What a nanobody needs to grip a UBC core domain

A phenylalanine on a helix near the N-terminus was the centrepiece of this binding site, with an asparagine and a leucine close by. The target was a eukaryotic UBC core domain-containing protein, and the binder was a nanobody.

Target sequence: MSKVPRNFKLLEELEKGEKGLGPDSCSYGLADPNDISMTNWNATILGPPNSNHENRIYSLRITCGKDYPDQPPVVKFISKINLPCVDKTNGSVLPDSFRTLSNWSRSYSIEIVLLDLRKSMADPHNKKLPQPKEGETF

Starting nanobody: QWQLVESGGGLVQAGGSLRLSCTASGFLVSSYDMGWYRQTAGNEREWVAFIDPDGNTTYADSVKGRFTISRDNAKNTVYLQMNSLKPEDTAVYYCAASVEWRLTISWGQGTPVTVSS

Here is the predicted structure of the unmutated complex.
């Protein structure tokens, strides 16, 4: 698709995250509000209903490198989760196991990543996986 | 105080041309990433074109080959030359500057463009 510059793309995402204009099930914003490079982001996902993730709030770190959005962000769970696309030892979302990152499009966004991760939690194969104790971190 | 003021919008028939202007005050357009966005009713703003301080330009696929962004540093003005206009180009067009040290985009007030069939 068209090439929106990194700075305009991330400033649009920051505005949307700060104004709460995205879905109520996710939030995102800069990890350091003074980081003018907009590289490091904090995010949360509310676990979907009818799953073993229900009502848990998952914290994530998202890193948008210098080549974002031509390249996907690096995504890492801080809150422990048992999900096939997430490395059990360090919480990294494994691109080869998560189609949003493996089939990345420069039109995607931090919000789309979070929504697709939440959908993965609700997937029939994933929603009943045993989950770590709530509140534990990697 | 930073301001961006757009002008040049209006009603034009399909196949026609318009040139939009965006004059900045309070900063130099040559020092910031500048762009044009457009917005139709009920939709989010859509990026259209970009020019950086070095003069590199990029365009949305929907306008590539028809629209040209340019800059006149002496007049502190960014232009969008819109040729071969289509009814789908009907929107309010906004000038934008990336103000990274404030972590915000500075927006103009917008100039409406209507392309009739």
């Amino acid at each position: 698709m068209s090439k929106v510059p990194r700075n305009f793309k991330l400033l649009e995402e920051l505005e949307k995250g700060e104004k709460g204009l995205g879905p109520d099930s996710c939030s995102y914003g800069l990890a350091d509000p003074n980081d003018i490079s907009m590289t490091n982001w904090n995010a949360t996902i509310l676990g979907p209903p009818n799953s073993n993730h229900e009502n848990r709030i998952y914290s994530l770190r998202i890193t948008c490198g210098k080549d974002y959005p031509d390249q996907p962000p690096v995504v890492k769970f801080i809150s422990k989760i048992n999900l096939p696309c997430v490395d059990k030892t360090n919480g990294s979302v494994l691109p080869d196991s998560f189609r949003t990152l493996s089939n990345w499009s420069r039109s995607y966004s931090i919000e789309i990543v979070l929504l697709d991760l939440r959908k993965s939690m609700a997937d029939p194969h994933n929603k009943k996986l045993p989950q770590p104790k709530e509140g534990e971190t990697f | 105080q930073w301001q961006l003021v757009e002008s040049g919008g209006g009603l034009v028939q399909a196949g026609g041309s318009l040139r939009l202007s965006c004059t900045a005050s309070g900063f130099l357009v040559s020092s910031y990433d500048m762009g044009w966005y457009r917005q139709t009713a009920g939709n989010e703003r859509e990026w259209v074109a970009f020019i950086d301080p070095d003069g590199n330009t990029t365009y949305a696929d929907s306008v590539k080959g028809r629209f040209t962004i340019s800059r006149d540093n002496a007049k502190n003005t960014v232009y969008l030359q819109m040729n071969s206009l289509k009814p789908e180009d009907t929107a309010v067009y906004y000038c934008a500057a990336s103000v990274e040290w404030r972590l915000t985009i500075s927006w103009g007030q917008g100039t409406p463009v209507t392309v009739s069939s």

Every structure and change in binding described here was computed, and none was measured. Numbering runs sequentially along each chain rather than by an antibody scheme, and residues belong to the nanobody unless assigned to the target. At the start, Asp33, Tyr37, Phe50, Ala96, Ser98 and Ile105 surrounded that phenylalanine, the target's Phe8.

Design 1. M34Y+T58Y scored below the starting design. Met34 in CDR1 had only grazed the target's Phe8, and Thr58 in CDR2 its Lys3. The tyrosines could not be placed reliably, so the contacts left the drop unexplained.

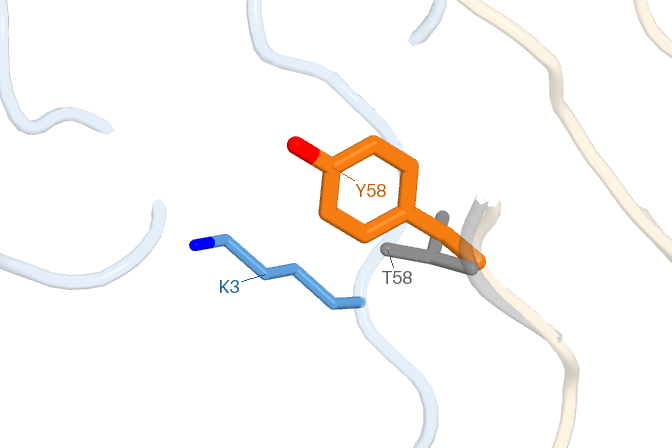
T58Y overlaid on the earlier pose near target Lys3, with the old side chain gray, the new one orange and target residues blue. In every panel, a dashed line is a polar contact in that particular model; only those that persist from model to model count as bonds in the text.

Design 2. With S98R+I105M, predicted binding was weaker than at the start. In CDR3, Ser98 had hydrogen-bonded to target Asn7 and touched Phe8, while Ile105 lay against target Phe8 and Leu11. No dependable pose emerged, but arginine may have been too long for the serine's space.

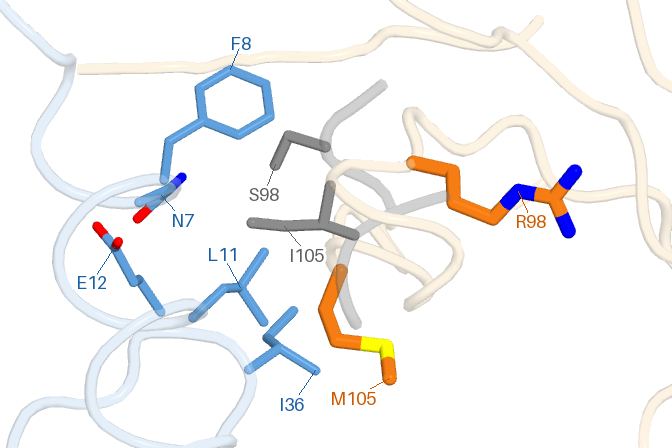
S98R+I105M beside target Asn7, Phe8, Leu11 and Glu12.

Design 3. F50M+S98I lowered predicted affinity relative to the start. Phe50 in CDR2 had rested on the target's Pro5 and Phe8, both good partners for an aromatic ring. The new geometry was uncertain, and either losing that ring or crowding position 98 could have been responsible.

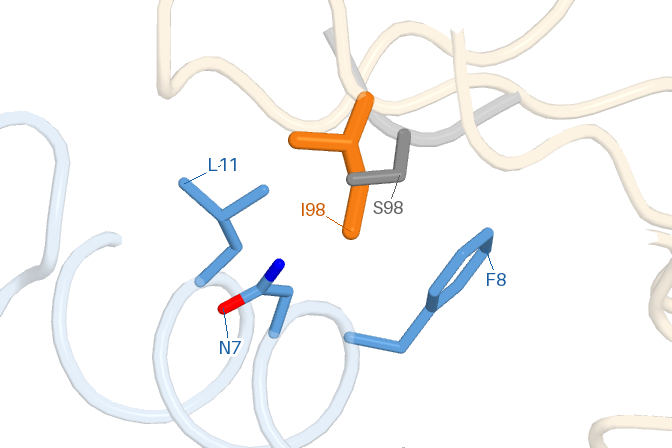
S98I beside target Asn7, Phe8 and Leu11.

Design 4. F50W+V99I was expected to be a weaker binder than the start, which remained the running best. Tryptophan kept a ring but perhaps outgrew the space by target Pro5 and Phe8, while Val99 had only brushed target Leu11. Without a trustworthy model, the cause stayed open.

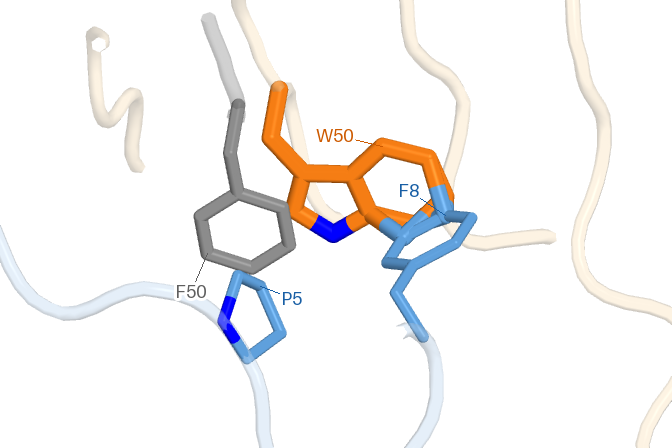
F50W next to target Pro5 and Phe8.

Design 5. S98A+E100L scored far above the start and became the running best. Both CDR3 positions gave up hydrogen bonds to the target's Asn7, yet Ala98 still touched its Phe8 and Leu100 still lay against its Asn7. Leu103 also gained contact with target Leu11. Burying polar groups means stripping away their water, so nonpolar side chains may have suited this largely oily patch better, though neither mutation was tested alone.

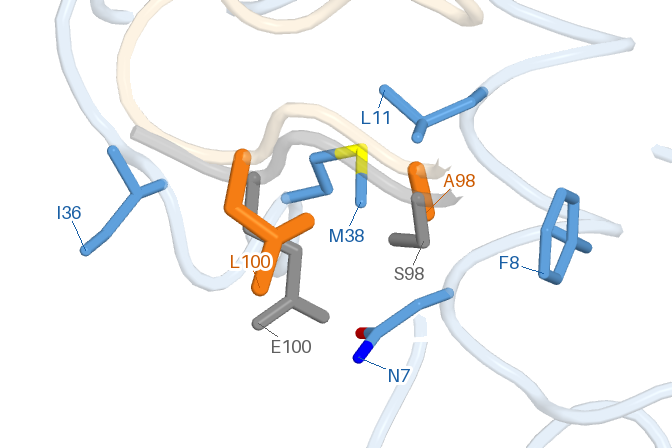
S98A+E100L among target Asn7, Phe8, Leu11, Ile36 and Met38.

Design 6. Predicted binding for A97W+A98W was far weaker than for the running best. Ala98 had sat directly against the target's Phe8, which Ala97 hardly reached. The complex could not be modelled with confidence, and two tryptophans probably needed more room than existed.

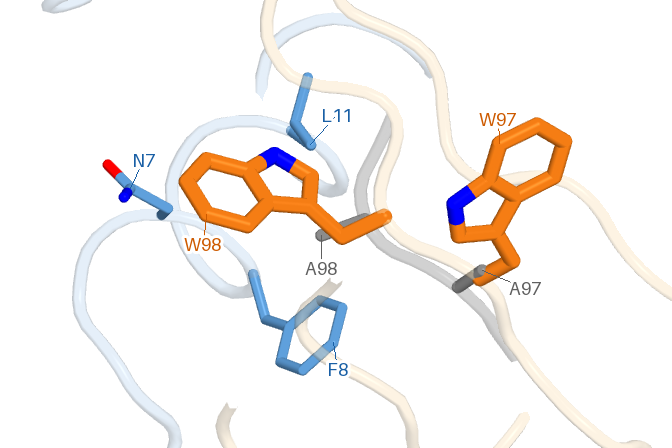
A97W+A98W near target Asn7, Phe8 and Leu11.

Design 7. A97Q+T104V gave much lower predicted affinity. Ala97 and Thr104 had made only glancing contact with target Phe8 and Leu11, respectively, and the variant had no reliable pose. The contacts did not explain so large a loss.

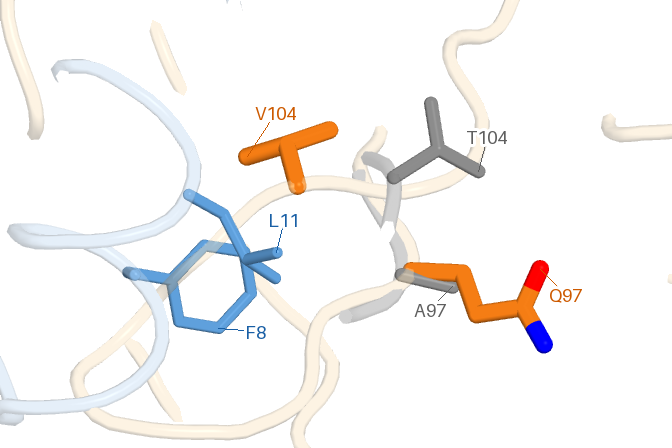
A97Q+T104V overlaid on the earlier pose, with target Phe8 and Leu11.

Design 8. Y59F+I105D scored far below the running best. Tyr59 in CDR2 had merely skimmed target Ser2, whereas Ile105 had nestled against target Phe8, Leu11 and Glu12. Aspartate would bring a negative charge to two hydrophobic residues and an acid, a plausible cause, although the pose was unresolved and the mutations came together.

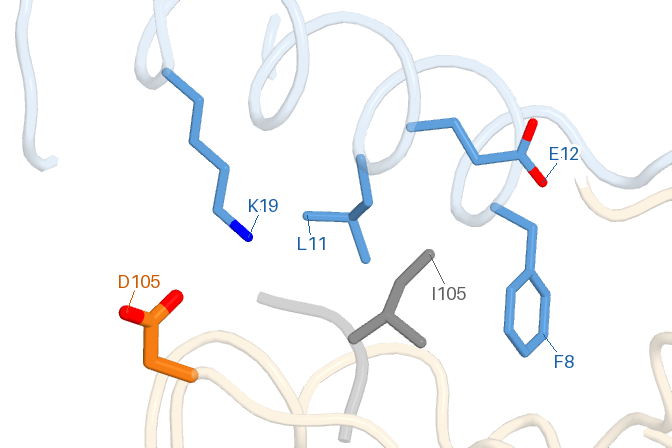
I105D overlaid on the earlier pose, with target Phe8, Leu11, Glu12 and Lys19.

Design 9. D33E+I105M was expected to be a stronger binder and became the running best. In CDR1, the longer Glu33 kept the hydrogen bond to target Asn7 and leaned on that residue instead of Phe8. Met105 held on to target Phe8 and Leu11 but not Glu12. Framework Trp47 traded target Ser2 for Phe8, and Leu103 lost target Leu11. Glutamate's reach may have helped, but the pair shared the credit.

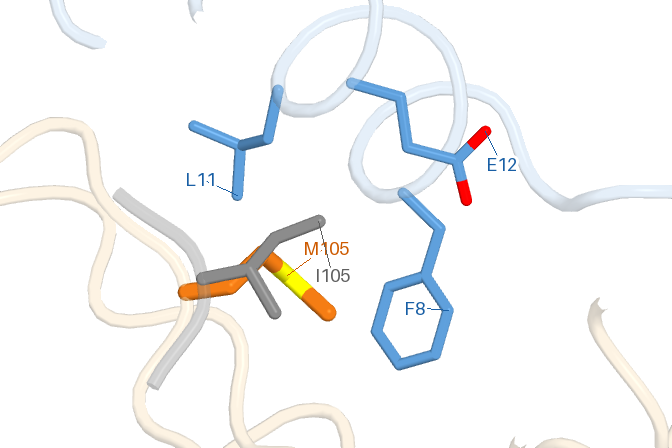
I105M beside target Phe8, Leu11 and Glu12.

Design 10. M34I+G35W made predicted binding much weaker. Both original CDR1 residues had lain at the fringe of the target's Phe8. No convincing pose was found, but swapping glycine for the largest side chain could have filled space that the ring needed.

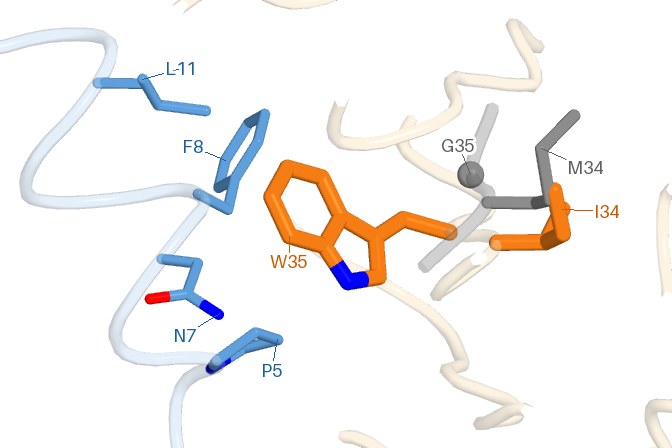
M34I+G35W near target Pro5, Asn7, Phe8 and Leu11.

Design 11. For M34Q+A98F, predicted affinity was far lower. Met34 had scarcely met the target's Phe8, while Ala98 had pressed against it. The new arrangement was uncertain, but the result fitted the idea that position 98 had little room to spare.

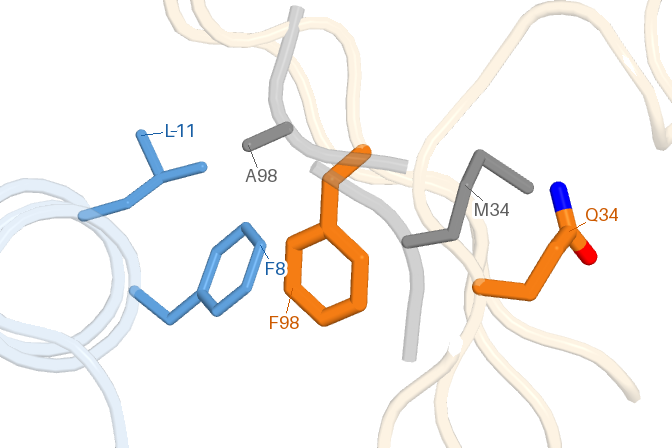
M34Q+A98F with target Phe8 and Leu11.

Design 12. T58K+M105I scored above the running best and replaced it. Lys58 only grazed target Pro5, much as threonine had grazed target Lys3, and the restored Ile105 touched target Phe8 and Leu11 as methionine had. Elsewhere, Ala96 gained target Phe8 as Trp47 lost it, and Leu103 exchanged target Asp35 for Leu11 and Leu14. The stiffer isoleucine may have settled CDR3 against the helix, though a contribution from lysine could not be excluded.

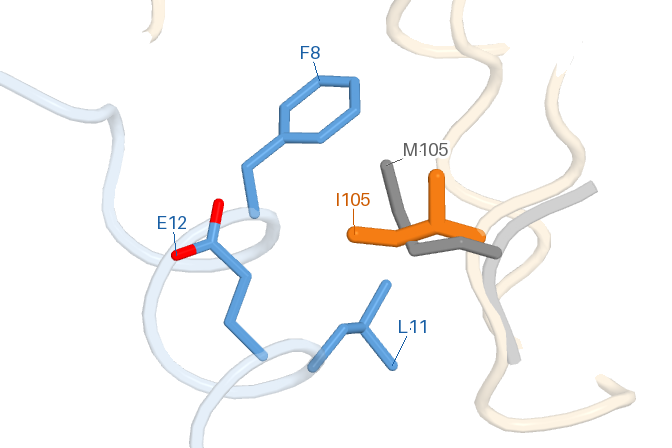
M105I beside target Phe8, Leu11 and Glu12.

Design 13. E33N+F50M was expected to be a much weaker binder. It shortened the side chain hydrogen-bonded to target Asn7 and removed the ring lying on target Pro5 and Phe8. Either could have mattered, and no reliable structure distinguished them. Both designs containing F50M lost ground, each with a second mutation.

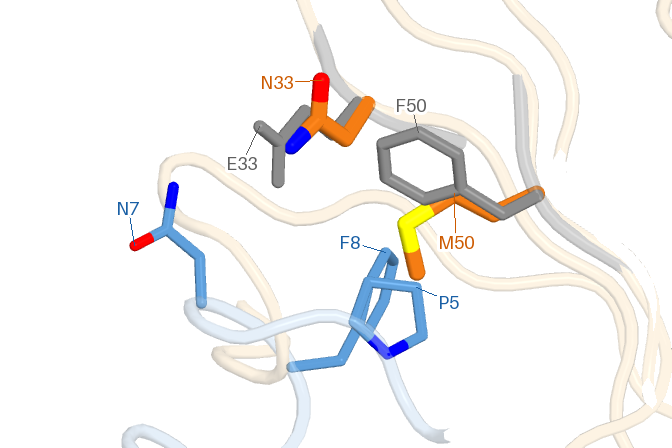
E33N+F50M overlaid on the earlier pose, with target Pro5, Asn7 and Phe8.

Design 14. Predicted affinity fell steeply with E33S+L100G. Glu33 and Leu100 had both contacted the target's Asn7. Their replacements could not be positioned with confidence, but serine and glycine were probably too small to cover it.

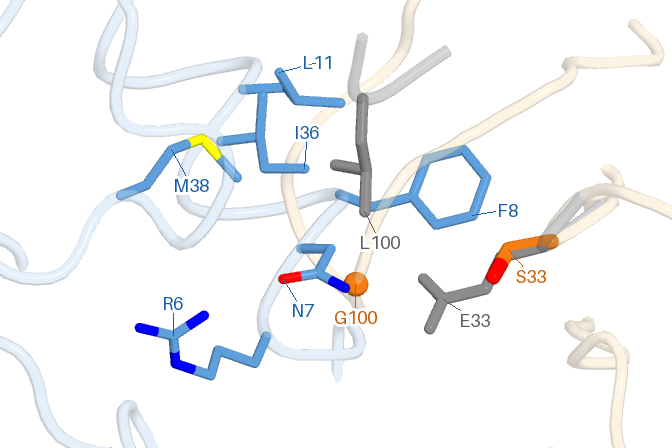
E33S+L100G overlaid on the earlier pose, with target Asn7, Phe8 and nearby residues.

Design 15. A98G+T104S scored below the running best. Gly98 only brushed target Phe8 and Leu11, where alanine had rested against Phe8, and position 104 kept its faint contact with target Leu11. The missing alanine methyl group was the likeliest cause, though T104S may have contributed.

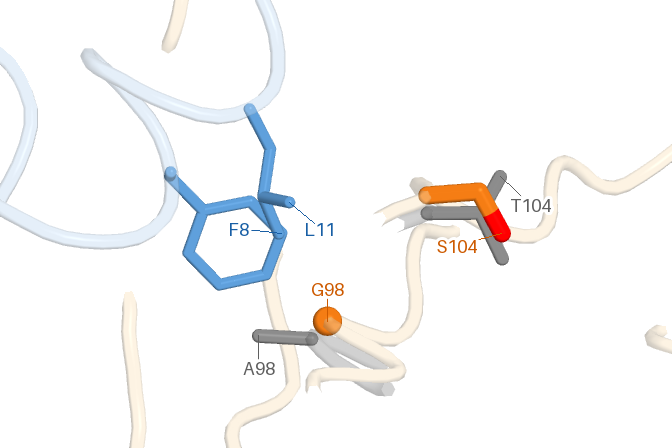
A98G+T104S beside target Phe8 and Leu11.

Design 16. With E33G+L100F, predicted binding was far weaker. Glycine removed the carboxylate that had been available to hydrogen-bond with target Asn7, and phenylalanine put a broad ring where leucine had touched the same residue. Lost bonding and poor fit were both plausible, with no firm pose to decide.

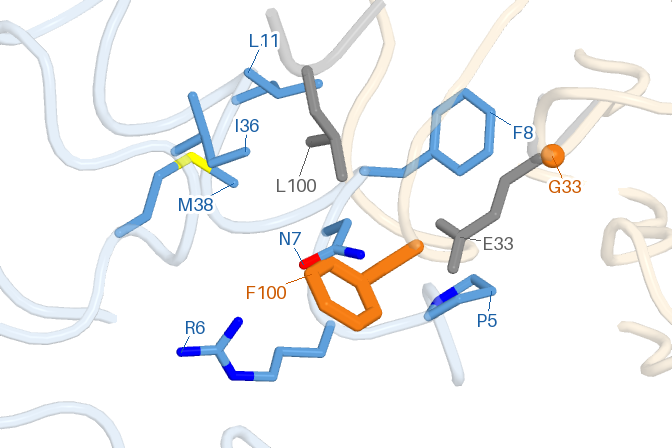
E33G+L100F overlaid on the earlier pose, with target Pro5, Asn7, Phe8 and nearby residues.

Design 17. G35W+L103D had much lower predicted affinity. Leu103 in CDR3 had sat among the target's Leu11, Leu14, Leu30, Ile36 and Met38, a hydrophobic pocket unlikely to welcome a charge. However, the variant had no dependable pose, and G35W had already featured in a large loss.

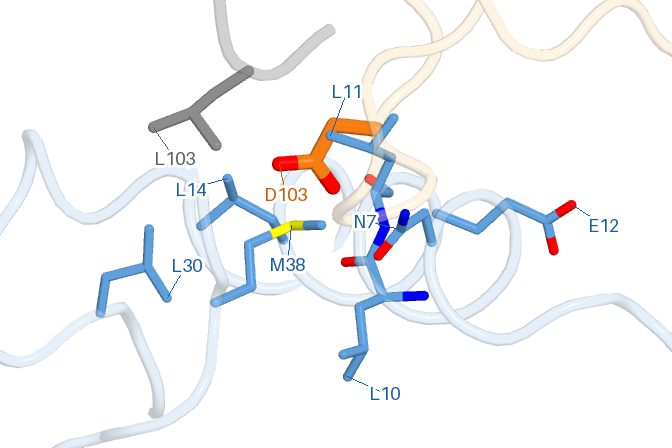
L103D overlaid on the earlier pose, with target Leu11, Leu14, Leu30 and Met38.

Design 18. E33H+L100I scored far below the running best. Both original residues had lain against the target's Asn7, and the new contacts could not be established. Histidine may have missed glutamate's hydrogen bond, or isoleucine's branch near the backbone may have fitted poorly.

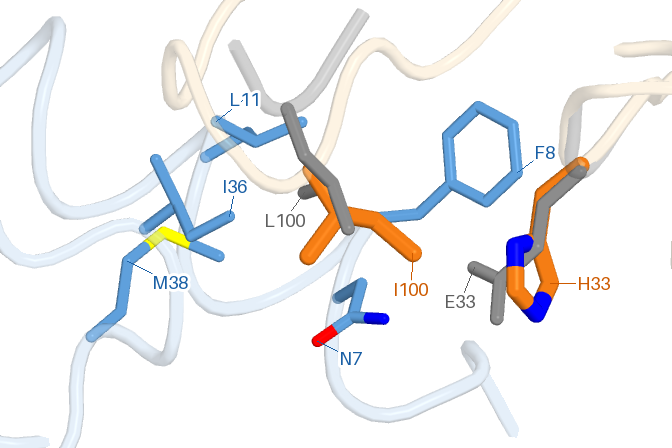
E33H+L100I overlaid on the earlier pose, with target Asn7, Phe8, Leu11, Ile36 and Met38.

The best overall was design 12, which carried D33E+T58K+S98A+E100L. Its modelled interface was confident, and its predicted binding was far stronger than that of the start.

Final sequence: QWQLVESGGGLVQAGGSLRLSCTASGFLVSSYEMGWYRQTAGNEREWVAFIDPDGNTKYADSVKGRFTISRDNAKNTVYLQMNSLKPEDTAVYYCAAAVLWRLTISWGQGTPVTVSS

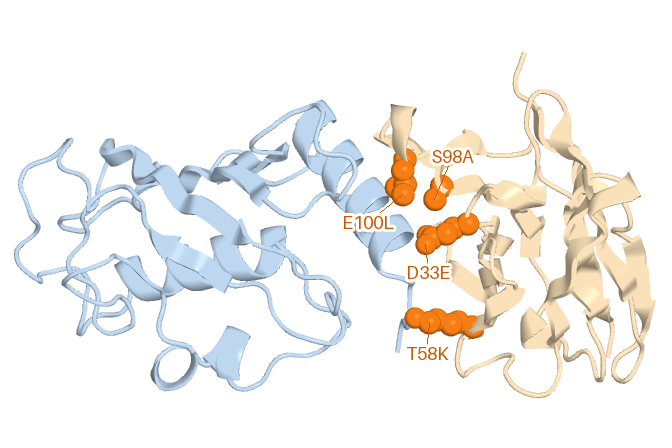
The final complex, with the target pale blue, the nanobody pale orange and side chains that differ from the start as orange spheres.

The predictions favored a close, mostly nonpolar enclosure for the target's Phe8, built from aromatic Tyr37 and Phe50, small Ala96 and Ala98, and hydrophobic Ile105. They favored Glu33 and Leu100 against target Asn7, one hydrogen-bonding and both packing, and Leu103 in the pocket between the target's Leu11, Leu14, Leu30, Ile36 and Met38. The framework also took part through residues that were never varied: Trp47 lay along target Lys3, Val4 and Pro5, Asp61 formed a salt bridge with target Lys3, and Tyr37 hydrogen-bonded to target Glu12.

Because the mutations came in pairs, the lessons for single positions remained inferences. The predictions disfavored bulk at 35, 97 and 98, glycine at 98 or 100, replacing Met34 or Phe50, giving up the acid at 33, and placing a negative charge at 103 or 105.